The target is the C-terminal OB-fold domain-containing protein annotated as RecQ-mediated genome instability protein 1, from Amphimedon queenslandica.

Target sequence: MLISINELKSLLRTHKAPPTVYVKATILRLNGSLSPDRGVWYLQVTIADGTGEMPAVLGNAPLEILIGINARGFYSVPRTQGEEGLRKCKEILSRLHCVMELTITNEPTITRLLDV

Starting nanobody, numbered sequentially along the chain: QVQLVESGGGLVQAGGSLRLSCAASGSTSSFLDTGWYRQAPGKQRELVATIDSDGITNYADSVKGRFTISRDNAKNTVYLQMNSLKPEDTAVYYCRHWGLKRNTLSMYWGQGTQVTVSS

The predicted pose of the binder on its target:
């Protein structure tokens, strides 16, 4: 179900959000930083569309795709490859405007980025 | 921790010029790029100009030929020269910095500086 951020926030307030929703949005800001040191990719973000903004977590699976390296193996690749993966991820996040699959749990989590 | 401070905003008549500065202070990150964005009341924040670590620039169509982004690496400062200003350029202008240090990617925003262009 593809909805606006404003509609999703309303569904969350009333406890009516389905387990999975889709929003078309950008990444407005990072509420944390992105590091391999946890052994899993995890990034708190604010996503936005024309109707509003909301916090979400950019999950491990989409980040592995953007970076091209899983977090556990990050220090096993050459340093320049790791840095290039993070630079490519930054390039994509900077211009990202796509449909995002959100899994609704305790924190809305972006589990897929479509047409990236 | 990096802190960005914008300055140089103010009130100017249409056709005038302003130069904005974005000075970075604190623990420095590896500089990847810096951008200027603007937000008018009731509108979404929009890209104005970017400059990357190689000095490659990009501009929104609405400001091409009037605005110039530049960087002084010695001062850790990025500038936005705004010429031939129009009332439509009225907005809060923000700088944004992407940094990469110790395999950690971060994004920083400044607090913003108001630009008001009167007719």
């Amino acid at each position: 179900m593809l909805i606006s951020i404003n509609e999703l926030k309303s569904l969350l307030r009333t406890h009516k959000a389905p387990p999975t929703v889709y929003v078309k949005a950008t990444i407005l800001r990072l509420n944390g930083s992105l590091s391999p040191d946890r052994g899993v990719w995890y990034l708190q973000v604010t996503i936005a569309d024309g109707t509003g903004e909301m916090p979400a977590v950019l999950g491990n699976a989409p980040l592995e795709i953007l970076i091209g390296i899983n977090a556990r193996g990050f220090y096993s690749v050459p340093r320049t490859q790791g840095e290039e993966g993070l630079r490519k991820c930054k390039e994509i996040l900077s211009r990202l405007h796509c449909v995002m699959e959100l899994t609704i749990t305790n924190e809305p989590t972006i589990t897929r980025l479509l047409d990236v | 921790q990096v802190q960005l401070v914008e300055s140089g905003g103010g009130l100017v008549q249409a056709g005038g010029s302003l130069r904005l500065s974005c000075a970075a202070s604190g623990s420095t990150s590896s500089f990847l790029d810096t951008g200027w964005y603007r937000q008018a009341p009731g509108k979404q924040r929009e890209l104005v100009a970017t400059i990357d670590s190689d000095g490659i620039t990009n501009y929104a169509d609405s400001v091409k030929g009037r605005f110039t982004i530049s960087r002084d690496n010695a001062k850790n400062t990025v500038y936005l020269q705004m010429n031939s200003l129009k009332p439509e350029d009225t907005a809060v202008y923000y700088c944004r910095h992407w940094g990469l240090k110790r395999n950690t990617l971060s994004m920083y925003w400044g607090q913003g500086t108001q630009v008001t262009v009167s007719s």

All structures and binding outcomes here were predicted by computation, and none was measured.

## Round 1: N103→L

With N103→L in the binder's CDR3, predicted affinity increased. Asparagine had rested against target P36 and F74, whereas leucine reached F74, Y75, R79, G82 and E83. A branched nonpolar side chain probably suited those aromatic rings and the carbon stretches of the charged residues. This variant became the parent sequence.

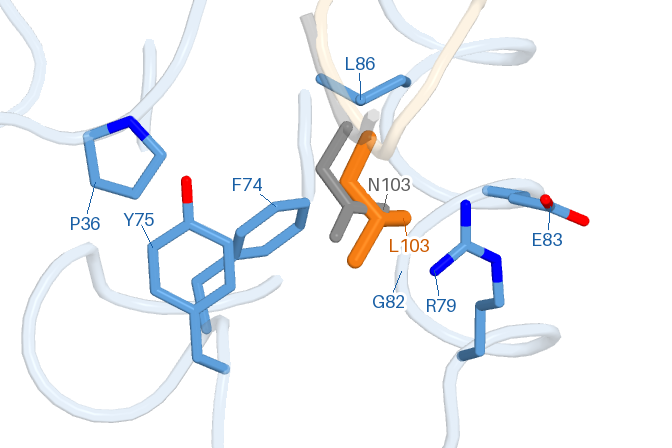
N103→L among target P36, F74, Y75, R79 and E83, with the old side chain gray, the new one orange and target residues blue. Only one of the repeated predictions is pictured each time, with dashes for its possible hydrogen bonds; the text follows the consensus of the predictions, so the two can differ.

## Round 2: L103→F

Computed binding went down with L103→F. The ring added target P36 and L86 but gave up G82. Elsewhere, binder Q44 lost its hydrogen bond to the target D49 backbone, and binder L100 left target E83. The extra bulk may have shifted how the nanobody sat.

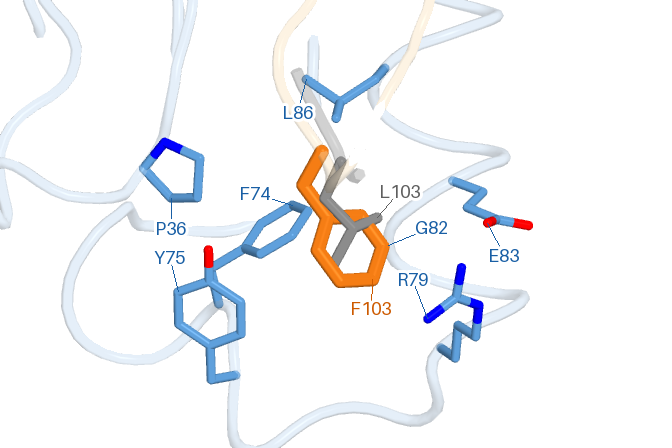
L103→F beside target P36, F74, Y75, G82 and L86.

## Round 3: W98→Y

The CDR3 substitution W98→Y was predicted to destabilize the complex greatly. Tryptophan had lain against target L30, K90 and L93 and hydrogen-bonded to S94. The variant could not be placed reliably, so its contacts were unknown, but a single ring plausibly could not span that surface.

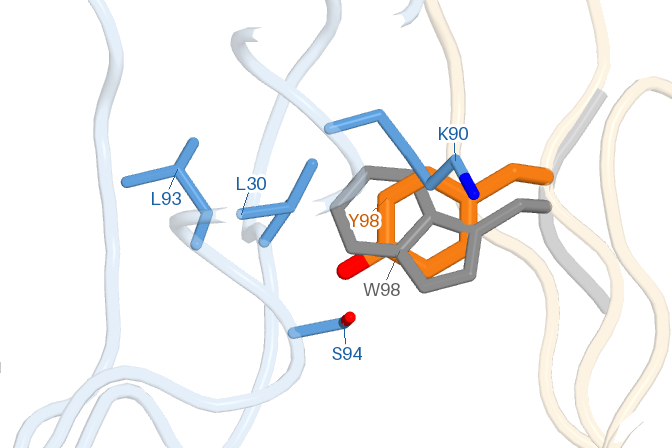
W98→Y with target L30, K90, L93 and S94.

## Round 4: D33→T + L103→F

Combining D33→T + L103→F, in CDR1 and CDR3, gave a design far inferior by the score, with no dependable binding geometry. Neutral threonine could not keep binder D33's salt bridge to target K90. Since phenylalanine alone had cost less, losing that charge probably added to the damage.

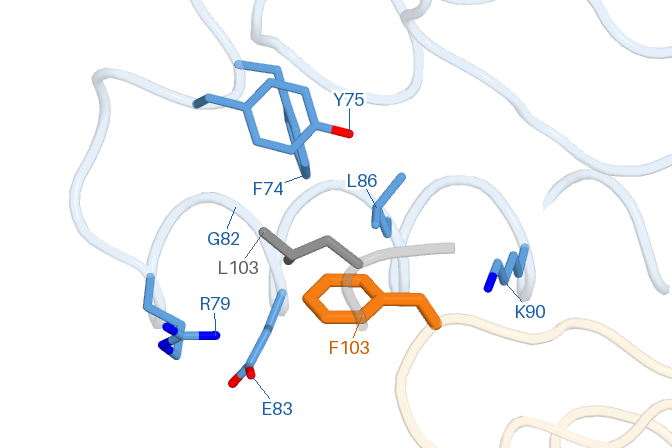
The L103→F substitution near target F74, Y75, R79, E83 and K90.

## Round 5: D33→G + T104→R

Predicted affinity decreased sharply with D33→G + T104→R. In the parent sequence, D33 paired with target K90, and T104 in CDR3 touched target S35. The substitutions removed a negative charge and added a long, positive side chain. The modelled complex was too uncertain to show which mattered.

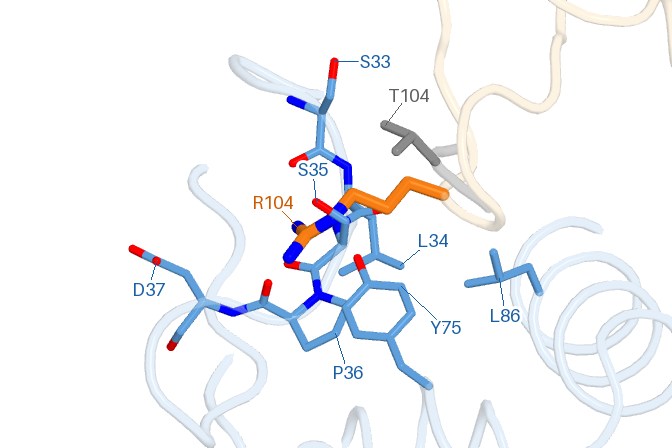
T104→R, with the variant overlaid on the earlier design's pose, near target S33, L34, S35 and P36.

## Round 6: L103→G

The L103→G variant was expected to be a much weaker binder. Leucine had covered the target's helical patch from F74 to E83, while glycine only grazed L34, S35, P36, F74 and L86. Removing the side chain likely sacrificed buried nonpolar surface and loosened the loop.

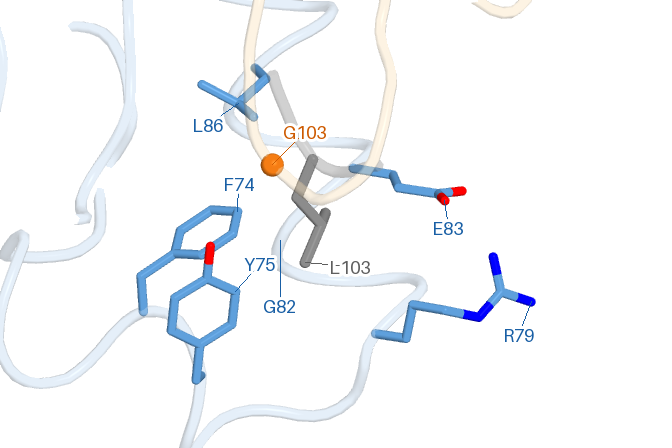
L103→G facing target F74, Y75, R79, G82, E83 and L86.

## Round 7: L103→Y

L103→Y was inferior to the parent sequence by the score. Like phenylalanine, tyrosine picked up target P36 and L86 and lost G82. Both rings thus reached farther without benefit, suggesting that leucine's shape fitted this patch better.

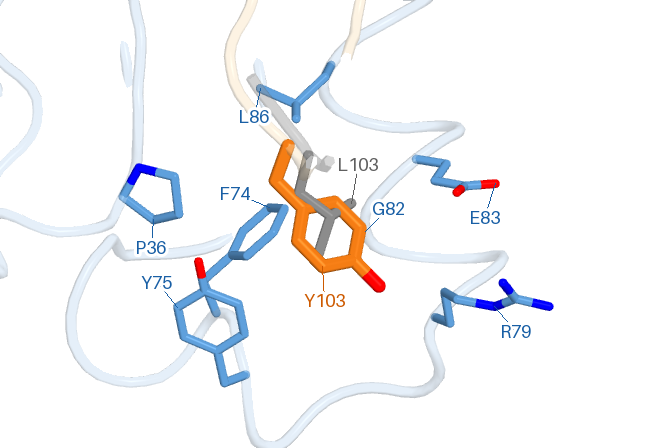
L103→Y alongside target P36, F74, Y75, G82 and L86.

## Round 8: L100→W

After L100→W in CDR3, computed binding went down steeply. Leucine had sat against target E83 and L86, and no trustworthy arrangement emerged for the variant. The much larger indole may not have fitted against that helix.

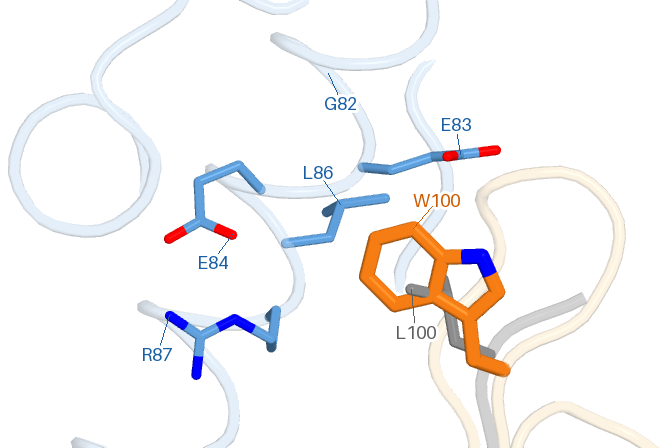
L100→W next to target G82, E83, E84, L86 and R87.

## Round 9: L103→G + T104→S

The pair L103→G + T104→S was predicted to destabilize the complex severely. Glycine again gave up leucine's packing, and serine merely brushed target S33, L34, S35 and L86, where threonine had rested on S35. Binder Q44 also lost its hydrogen bond to target D49. Glycine alone had already been very costly, so serine's share was unclear.

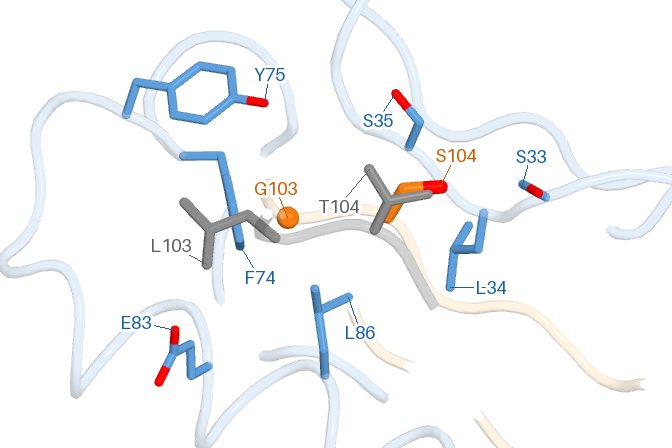
L103→G + T104→S with target S33, L34, S35, F74 and Y75.

## Round 10: W98→L

W98→L brought a large decrease in predicted affinity, and no reliable complex was obtained. Leucine was nonpolar but lacked the broad face that tryptophan had laid on target L30, K90 and L93. Together with the tyrosine result, this suggested a need for the indole's size and shape.

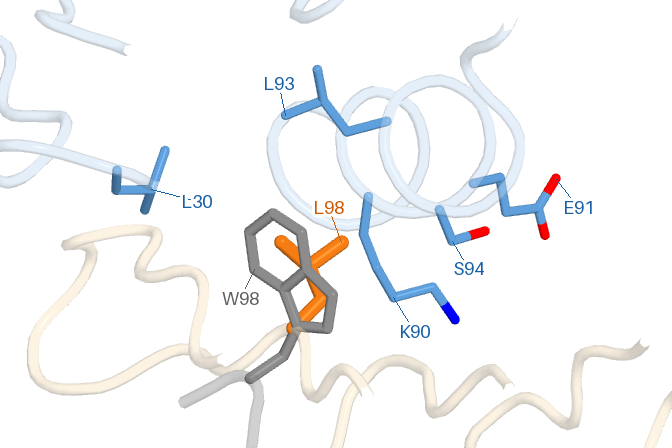
W98→L near target L30, K90, E91, L93 and S94.

## Round 11: S53→K + L105→F

With S53→K + L105→F, in CDR2 and CDR3, the nanobody was expected to be a far weaker binder, and its placement became uncertain. Binder S53 had only skimmed target R87, while binder L105 had nestled against target L34 and K90, sharing a backbone hydrogen bond with L34. Lysine might have repelled R87, or phenylalanine might have crowded its site, but neither was tested alone.

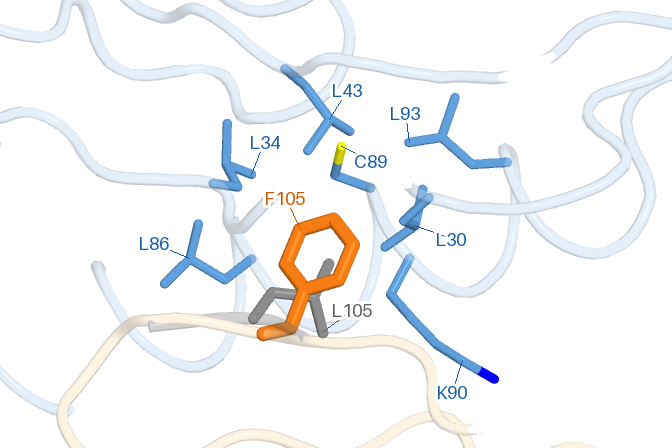
The L105→F substitution among target L30, L34, L86, K90 and L93.

## Round 12: R96→S

R96→S, at the base of CDR3, was far inferior by the score. Arginine had made only glancing contact with target S94, and serine made no lasting contact. Binder W98 lost its hydrogen bond to S94, but these small changes hardly explained the drop. Arginine may have supported the loop's conformation.

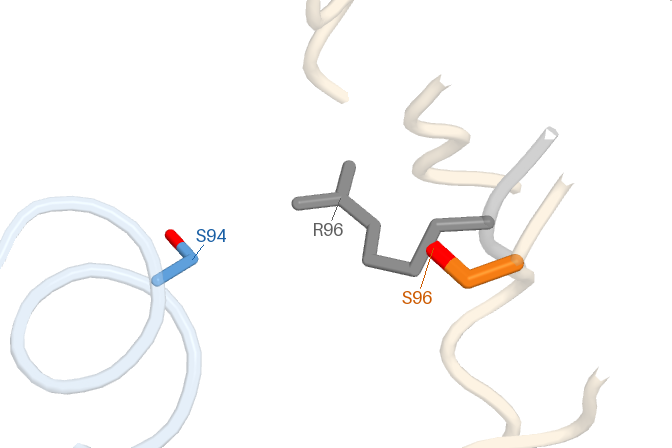
R96→S with target S94.

## Round 13: T104→R

Computed binding went up with T104→R alone. Threonine had leaned on target S35, whereas arginine lay against S33, and a like-charge approach between binder R45 and target R29 disappeared. A long polar side chain plausibly suited this serine-bearing loop. The result also pointed to D33→G, alone or in combination, as the problem in round 5. R104 joined L103 in the parent sequence.

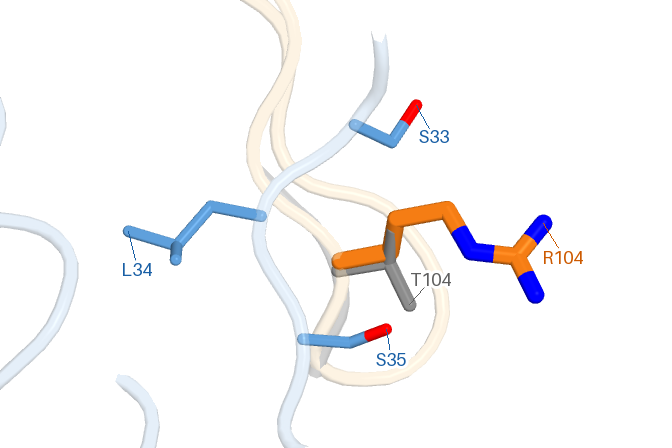
T104→R beside target S33, L34 and S35.

## Round 14: T28→I + D33→E

The CDR1 pair T28→I + D33→E left predicted affinity essentially unchanged and was not kept. Binder position 28 had no consistent target contact either way. Glutamate preserved the salt bridge to target K90, added packing against it and avoided the like charge of target E91. Binder W98 lost its hydrogen bond to target S94, so gains and losses may have cancelled.

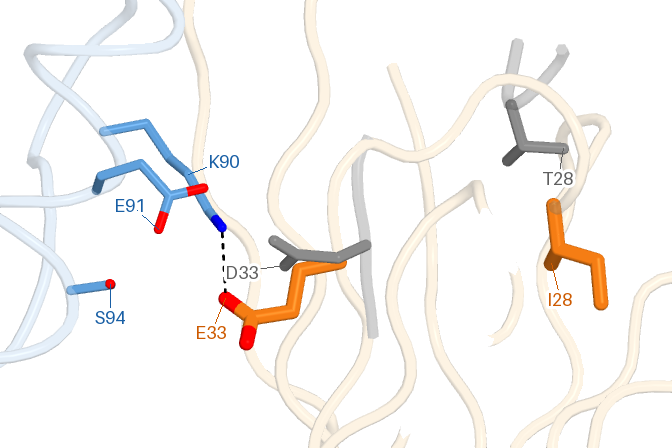
T28→I + D33→E with target K90, E91 and S94.

## Round 15: D33→E + G99→Q

D33→E + G99→Q was predicted to stabilize the complex. Glutamate again added packing to the salt bridge with target K90, though it stayed near E91, and binder W98 again lost its bond to target S94. Neither glycine nor glutamine at CDR3 position 99 steadily touched the target. Glutamine may have stiffened the loop, but neither substitution was isolated. Both entered the parent sequence.

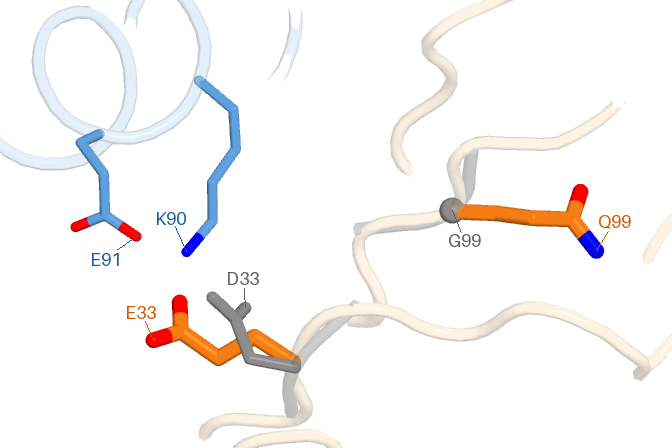
D33→E + G99→Q with target K90 and E91.

## Round 16: L105→V

Predicted affinity decreased with L105→V. Valine kept the backbone hydrogen bond and packing with target L34, but touched L86 in place of K90. Binder L103 also moved from target G82 to L86. The shorter side chain probably could not bridge L34 and K90 as leucine had.

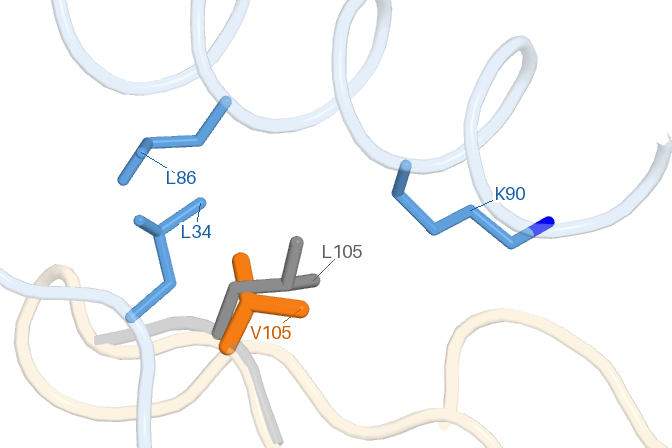
L105→V near target L34, L86 and K90.

## Round 17: L32→S

L32→S in CDR1 was expected to give a weaker binder. Leucine had pressed against target K90, while serine held no stable contact. Binder F31 picked up target R87 and K90, apparently without making up for leucine's nonpolar cover of the lysine chain.

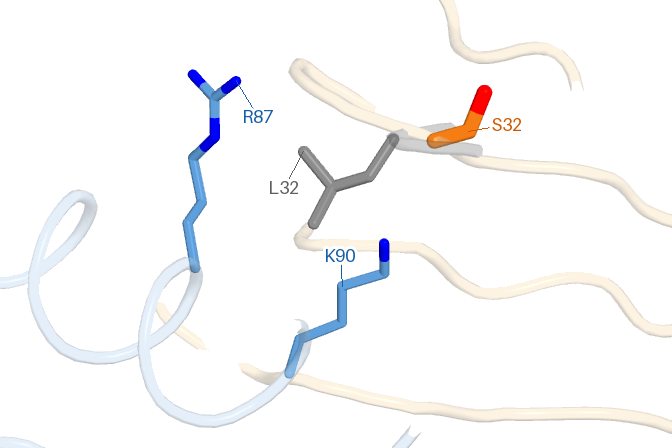
L32→S beside target R87 and K90.

## The resulting design

The best design came from round 15 and carried D33→E + G99→Q + N103→L + T104→R. It was far superior to the starting nanobody by the score.

Final sequence: QVQLVESGGGLVQAGGSLRLSCAASGSTSSFLETGWYRQAPGKQRELVATIDSDGITNYADSVKGRFTISRDNAKNTVYLQMNSLKPEDTAVYYCRHWQLKRLRLSMYWGQGTQVTVSS

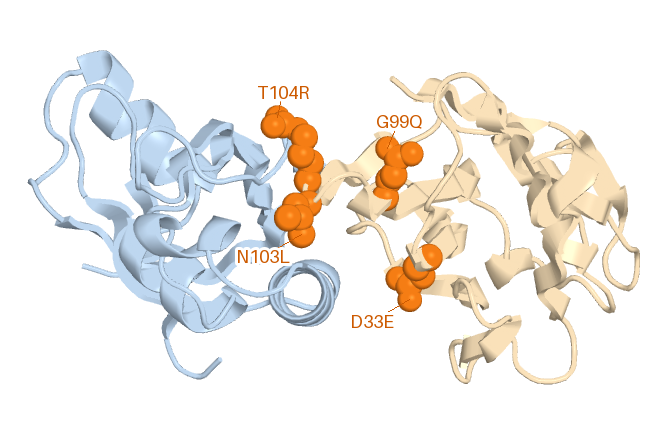
The whole final complex, with the target pale blue, the binder pale orange and side chains that differ from the start as orange spheres.

## What this target wants

The predictions favored closely fitted nonpolar side chains in the binder's CDR3: tryptophan at 98 against target L30 and K90, leucine at 100 on E83 and L86, leucine at 103 on the F74 and Y75 patch, and leucine at 105 between L34 and K90. They also favored arginine at 104, which in the final model touched target S33 and hydrogen-bonded to S35. Binder Q44, R45, M107 and W109 met the target around L28, R29 and D49, but were never varied.

Target K90 was a focal point, best served in the models by an acidic residue at binder position 33 and leucine at 32. Glutamate at 33 came out ahead when paired with glutamine at 99.

The predictions argued against smaller residues at binder positions 32, 98 and 105, tryptophan at 100, aromatic rings or glycine at 103, and probably any loss of charge at 33. They also favored keeping binder R96, even though it scarcely reached the target.